Q: The target is a NIPSNAP domain-containing protein from the TACK group: MLYIFNFNLKEYKVMEYQKFIKENEKTMVEHAPKGWKYMGTYFYVLGFGPYTAAQFWEISDYADFDTFRNHEDPTWLKLMERSMEFGTPEPTPAWLLREAGDTKITEPKKKP

The starting nanobody, numbered sequentially, is: EVQLVESGGGLVQAGGSLRLSCVASGINGLLLYMAWYRQPPGNERDWVATIFNRLTYYADSVKGRFTVSRDNAKNTLYLQMNSLEPEDTATYYCWDHLTDIWGQGTLVTVSS

The two are predicted to dock like this:
Amino acid sequence: MLYIFNFNLKEYKVMEYQKFIKENEKTMVEHAPKGWKYMGTYFYVLGFGPYTAAQFWEISDYADFDTFRNHEDPTWLKLMERSMEFGTPEPTPAWLLREAGDTKITEPKKKP
Amino acid sequence: EVQLVESGGGLVQAGGSLRLSCVASGINGLLLYMAWYRQPPGNERDWVATIFNRLTYYADSVKGRFTVSRDNAKNTLYLQMNSLEPEDTATYYCWDHLTDIWGQGTLVTVSS
Repeated sequence: MLYIFNFNLKEYKVMEYQKFIKENEKTMVEHAPKGWKYMGTYFYVLGFGPYTAAQFWEISDYADFDTFRNHEDPTWLKLMERSMEFGTPEPTPAWLLREAGDTKITEPKKKP
Repeated sequence: EVQLVESGGGLVQAGGSLRLSCVASGINGLLLYMAWYRQPPGNERDWVATIFNRLTYYADSVKGRFTVSRDNAKNTLYLQMNSLEPEDTATYYCWDHLTDIWGQGTLVTVSS
């Protein structure tokens, strides 16, 4: 499943947040909750969406939210605190998607 | 099914205290990123407080008077409201970021 964490950055914080992610992304991945695969951070470019940015994570099932909630790694917790300081304090809804399986447009492949 | 049920509202005199509860049912891992909102009579719904992991954030109007907390064992979000003022009169709602689900609300009336 693909977990999409939508958020809004404080006014004029996009460049500083991009620098923060560049500098800390590896550490974030190394200390992330078990079962949470970081897929990237993206800024919204077009449209009238209510969000500035989104962070994409891959998970297996709903039990991974229990793992996230109970994750007490001090490095992870400090990075989450620092990351949240770039954002507005009002929360935004997440999106949870599953892949439709064998429906992606890919280059034609010969038999495996 | 996921449900959020608020309780603990009532009539209180100015300067008094109340503790609101929000019990989540259906999915126990959903208390990760939650918020309290309130809707004063005849007005729009306003953000009050946010909890994300161990991090808490408050609207300026309630900062220092309100405290949000969570009991993971009971799947319950709390809002401790101290030094209540007549302008705190509203229906209080909890909200969950993952499901984008609201509770039915609990009415708080603060009398002079």

A: All structures and outcomes here are computed predictions, with no confirmation by experiment.

Q: The first round makes the binder mutations N53M and W95V. What happens?

A: Asn53 grazes the target's Phe68, Arg69 and Leu77, while Trp95 lies against its Pro91, Thr92 and Pro93. The pair is predicted to be very harmful. No reliable pose emerges, so losing tryptophan's broad cover over that loop is only a possible cause.

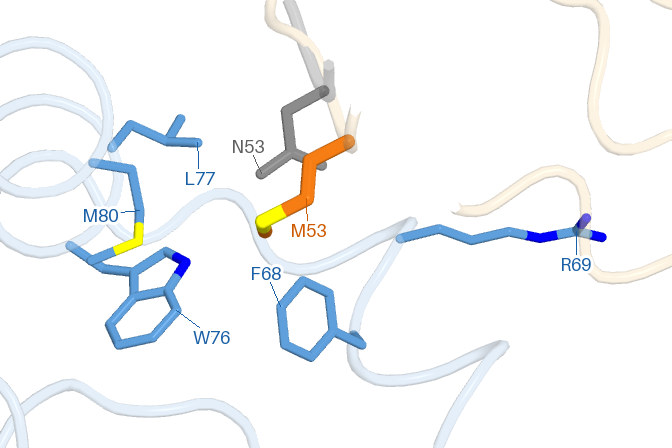
N53M is shown with the old side chain gray, the new one orange, and target residues including Phe68, Arg69 and Leu77 blue. Here and below, any dashes link polar atoms that lie close in one sampled model; the text counts only contacts that most of the models share.

Q: What about A35E with R54V?

A: Ala35 touches target Pro91; Arg54 forms a salt bridge with target Glu72 and meets Leu77. This round is predicted to be severely harmful. Glu35 hardly reaches Pro91, and Val54 keeps both neighbours but cannot pair charges. Either the misplaced acid or the lost bridge could be responsible.

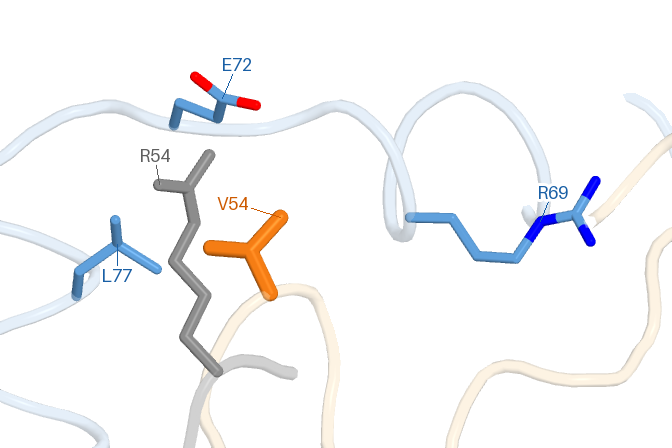
R54V is shown beside target Arg69, Glu72 and Leu77.

Q: And G29H with L98K?

A: Gly29 skims target Phe65 and Asp66, and Leu98 rests against target Tyr3, Phe65 and Leu96. Together the mutations are predicted to be harmful. His29 finds no stable partner, while Lys98 touches target Tyr62 and Phe65. A charge may suit this largely hydrophobic patch poorly.

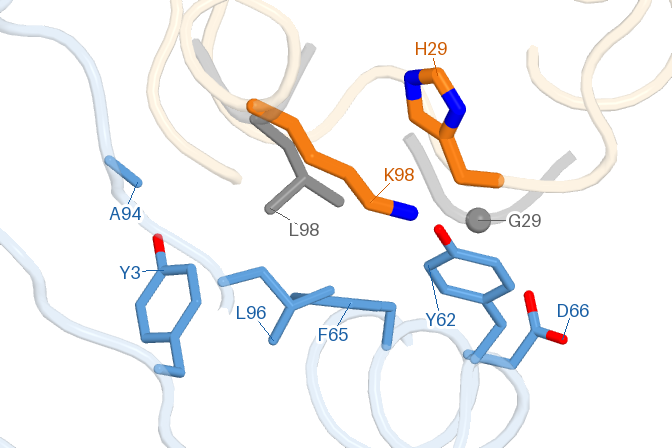
L98K and G29H appear with target Tyr3, Tyr62, Phe65 and Asp66.

Q: Suppose those positions take G29F and L98F instead?

A: Replacing the same glancing glycine and well-packed leucine is again predicted to be harmful. Phe29 reaches target Arg69, and Phe98 meets target Tyr3, Phe65 and Phe68. The pose shifts, perhaps to accommodate the rings, and binder Leu55 and Tyr57 lose target Met84.

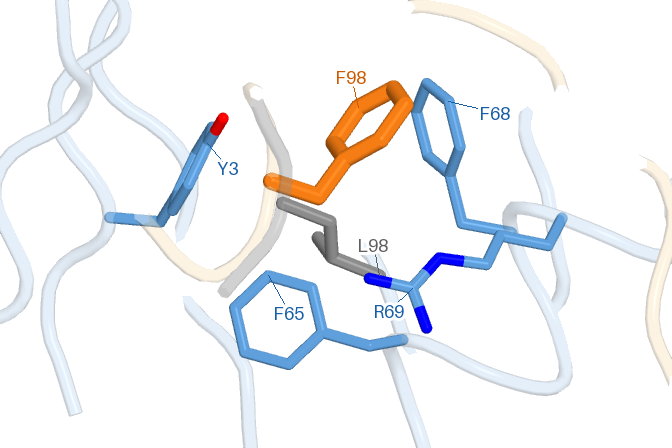
L98F appears near target Tyr3, Phe65 and Phe68, with the old binder overlaid on the new pose.

Q: What does N28S do alone?

A: Asn28 only brushes target Asp66. The mutation is predicted to be helpful, and it enters the baseline. Ser28 has no consistent target partner, so the contacts leave this gain unexplained.

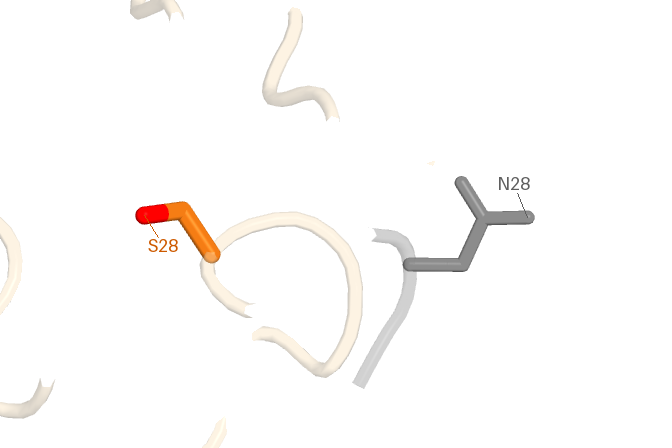
N28S is shown with the old binder overlaid on the new pose.

Q: How does N53I fare on that baseline?

A: Asn53 sits against target Phe68. The swap is predicted to be harmless but brings no real gain, so it is not kept. Ile53 retains Phe68 and adds target Met80, while binder Arg54 loses target Leu77, possibly offsetting the new packing.

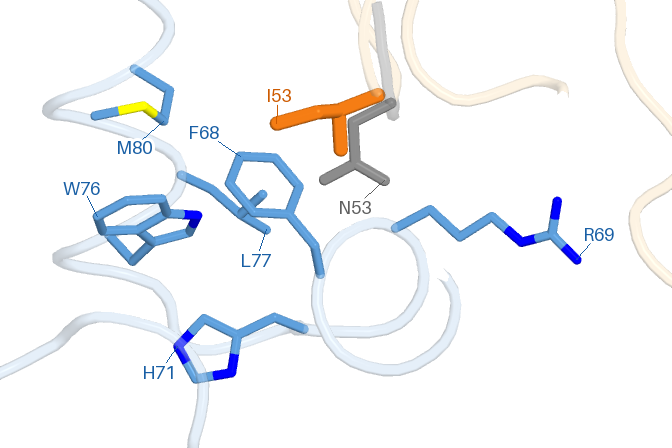
N53I is shown among target Phe68, Leu77 and Met80.

Q: What follows from L30V with H97N?

A: Leu30 touches target Phe65. His97 hydrogen-bonds to target Tyr3 and holds Ala94 through packing and a backbone-to-backbone bond. The combination is predicted to be strongly harmful. Val30 loses steady contact; Asn97 keeps the backbone bond but trades Tyr3 for the target's Thr92 backbone. Both smaller residues may leave packing gaps.

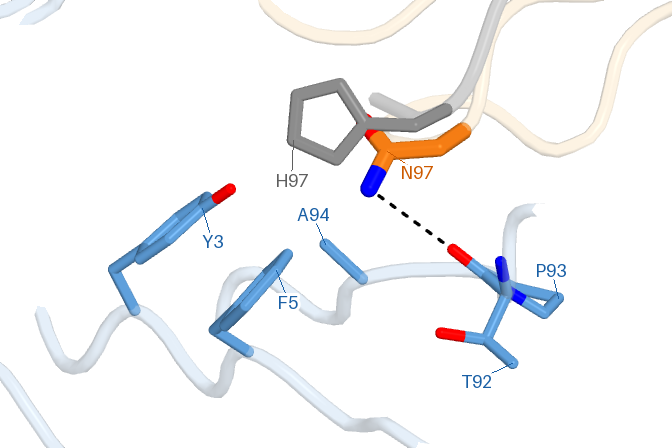
H97N appears with target Tyr3, Thr92 and Ala94.

Q: And W95D with H97M?

A: Trp95 covers target Pro91 through Pro93, next to His97's bonds with target Tyr3 and Ala94. Changing both is predicted to be harmful. Asp95 has no lasting contact, while Met97 touches Pro91 and keeps the Ala94 backbone bond. A small acid probably cannot replace an aromatic face against prolines, though its effect is not isolated.

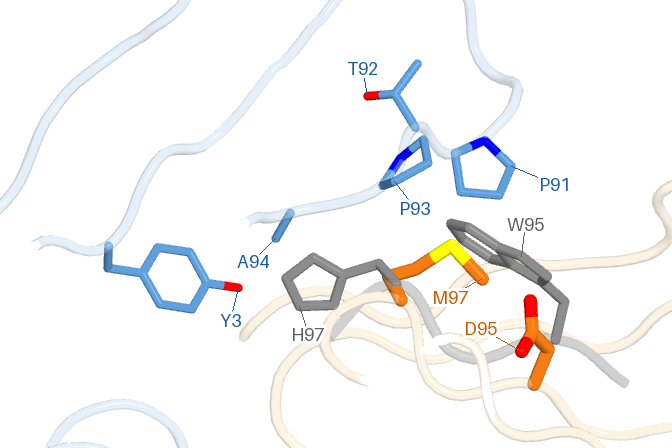
H97M and W95D appear beside target Tyr3 and Pro91 through Ala94.

Q: What if Y57F accompanies H97N?

A: Tyr57 leans on target Met84 and Pro89, and His97 engages target Tyr3 and Ala94. This pairing is predicted to be harmful. Phe57 keeps only Met84, and Asn97 again exchanges Tyr3 for Thr92. Binder Tyr37 and Thr50 also lose hydrogen bonds to target Glu90 and Pro89 respectively, which may contribute.

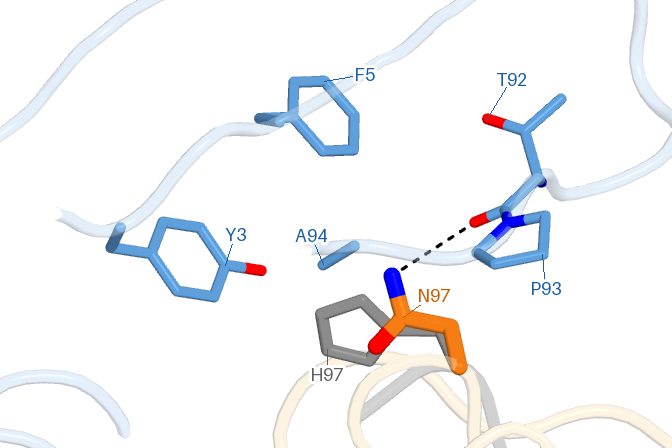
H97N is shown near target Tyr3, Phe5, Thr92 and Ala94.

Q: How about Y33H and T50V?

A: Tyr33 contacts target Phe5 and Pro91; Thr50 touches that proline and hydrogen-bonds to the target's Pro89 backbone. The round is predicted to be harmful. His33 makes no steady contact, and Val50 keeps Pro91 but lacks the bonding hydroxyl. Either loss could matter.

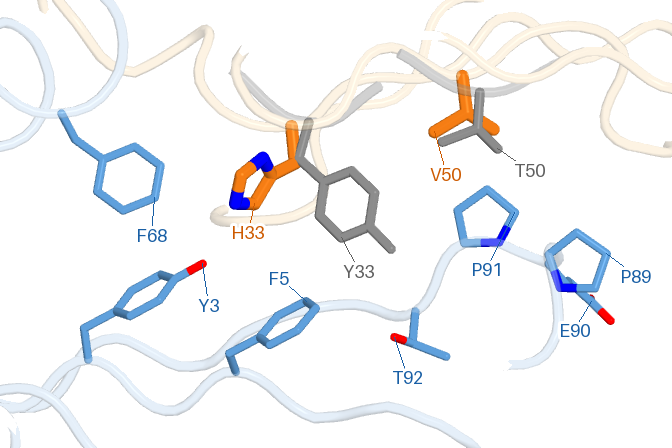
Y33H and T50V appear with target Phe5, Pro89 and Pro91.

Q: What comes of Y57R with L98I?

A: Tyr57 spans target Met84 and Pro89, while Leu98 meets target Tyr3 and Phe65. These mutations are predicted to be harmful. Arg57 merely skirts its neighbours, forming no salt bridge with target Glu81 or Glu85, and Ile98 retains only Phe65. Poorer packing is the likely cost.

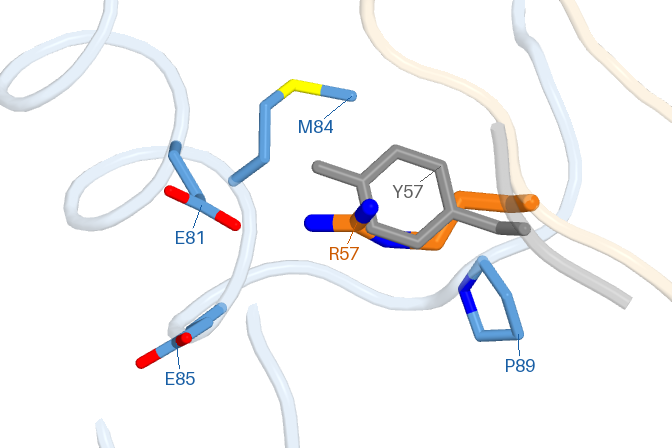
Y57R is shown with target Glu81, Met84, Glu85 and Pro89.

Q: And L30V together with Y57F?

A: Leu30 lies on target Phe65, and Tyr57 on target Met84 and Pro89. Though conservative, the pair is predicted to be harmful. Phe57 keeps both partners, but Val30 disengages and binder Tyr37 loses target Glu90, which may explain the decline.

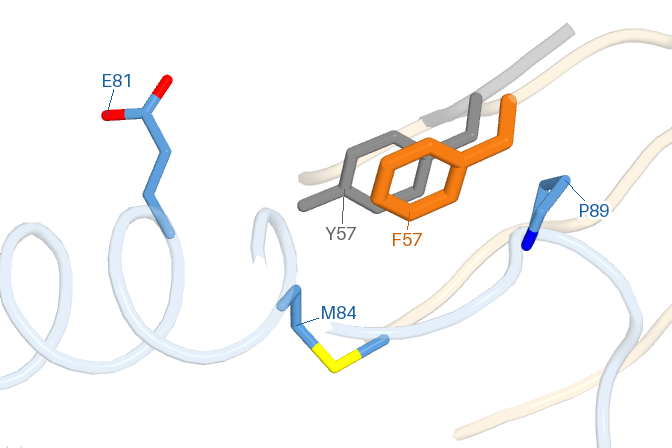
Y57F appears beside target Glu81, Met84 and Pro89.

Q: What about Y57F with H97Q?

A: Tyr57 again starts on target Met84 and Pro89, and His97 on target Tyr3 and Ala94. This combination is predicted to be helpful, and both mutations join N28S in the baseline. Phe57 touches target Glu81 and Met84. Gln97 bonds to the target backbone at Thr92 and Ala94, as asparagine does, but also packs against Phe5, Pro93 and Ala94. Only residue 97 differs from the Y57F and H97N round, suggesting that glutamine's extra reach matters.

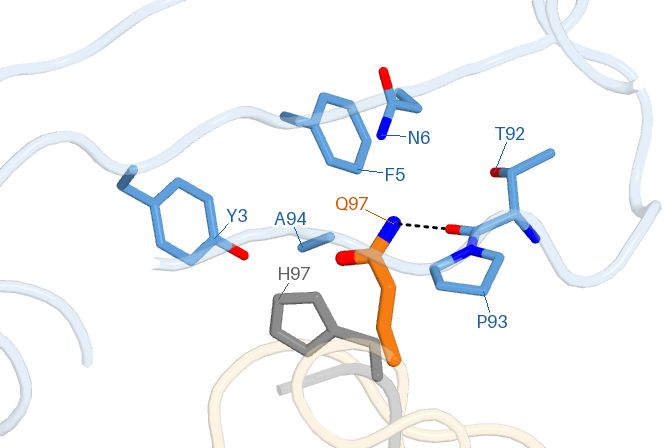
H97Q is shown with target Phe5, Thr92, Pro93 and Ala94.

Q: From there, what do L30D and L55F do?

A: Leu30 now contacts target Tyr62 and Phe65, and Leu55 contacts target Leu77, Met80 and Glu81. The change is predicted to be highly harmful. In a shifted pose, Asp30 scarcely reaches target Arg69 and Asn70, while Phe55 meets target Glu81 and Met84. Losing the leucines' hydrophobic fit is a plausible cause.

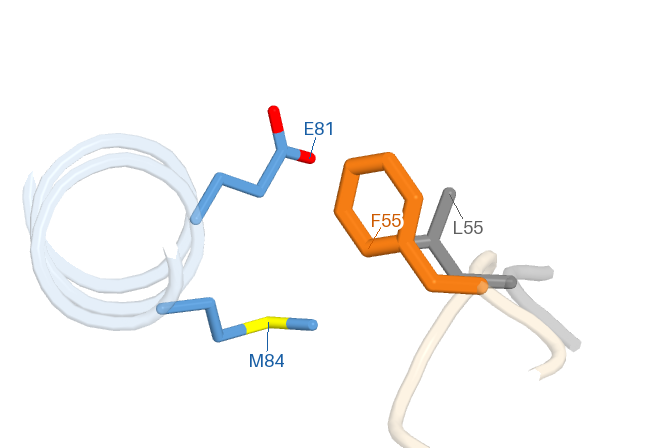
L55F appears near target Glu81 and Met84, with the old binder overlaid on the new pose.

Q: And Y33M with D100H?

A: Tyr33 touches target Phe5 and Met84, and Asp100 touches target Pro93. The pair is predicted to be harmless, essentially neutral, and the baseline stays. Met33 keeps only Met84, while His100 adds target Pro91 to Pro93, so loss and gain may cancel.

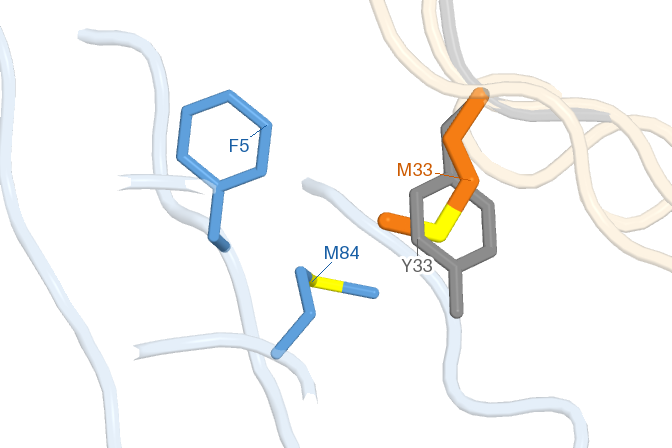
Y33M is shown beside target Phe5 and Met84.

Q: What happens with L32W and N53S?

A: Leu32 nestles among target Trp36, Phe65, Phe68 and Arg69. Asn53 touches target Phe68 and bonds to the His71 backbone. Together the mutations are predicted to be helpful, and both are kept. The pose shifts: Trp32 covers target Phe68, Leu77 and Met80, and Ser53 hydrogen-bonds to target Glu81. The small serine may make room for the large ring, but neither can be credited separately.

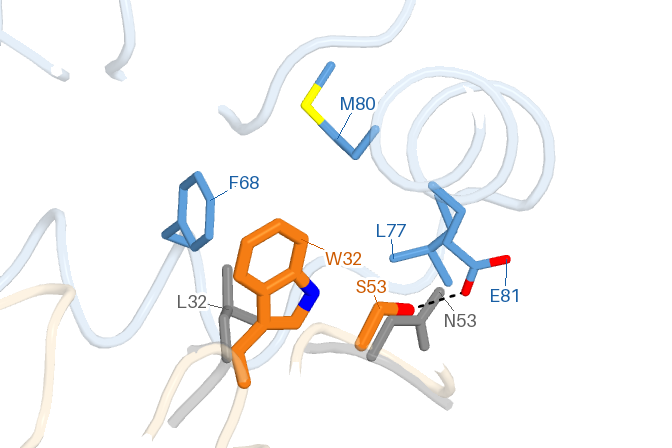
L32W and N53S appear with target Phe68, Leu77, Met80 and Glu81, with the old binder overlaid on the new pose.

Q: Which design is best overall?

A: The one carrying N28S, L32W, N53S, Y57F and H97Q, predicted to be far better than the start: EVQLVESGGGLVQAGGSLRLSCVASGISGLLWYMAWYRQPPGNERDWVATIFSRLTFYADSVKGRFTVSRDNAKNTLYLQMNSLEPEDTATYYCWDQLTDIWGQGTLVTVSS

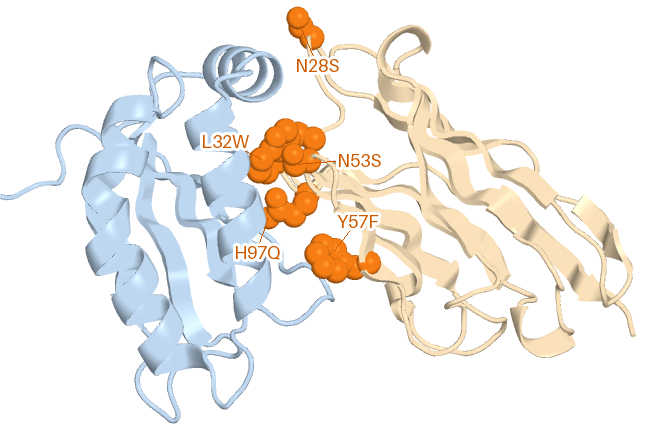
The final complex shows the target in pale blue, the binder in pale orange and the mutated side chains as orange spheres.

Q: So what does this target want from a binder?

A: The predictions favor aromatic cover for the target's loop from Pro89 to Pro93, supplied by binder Tyr33, Trp47 and Trp95 with support from Thr50. Nearby, binder position 97 does best with glutamine, polar enough to bond to the loop's backbone and long enough to reach target Phe5.

On the target's helices, they favor hydrophobic side chains: binder Trp32, Phe52, Leu55, Phe57 and Leu98 together cover target Phe65, Phe68, Leu77, Met80 and Met84. Polar links complete the modelled interface, from binder Ser28 to target Asp66 and Asn70, Ser53 to target Glu81, and Asp96 to target Arg69.

They disfavor shrinking binder Leu30 or Trp95, placing asparagine at 97, and introducing charges at 30, 35, 57, 95 or 98. These warnings come from paired mutations, so individual blame mostly remains uncertain.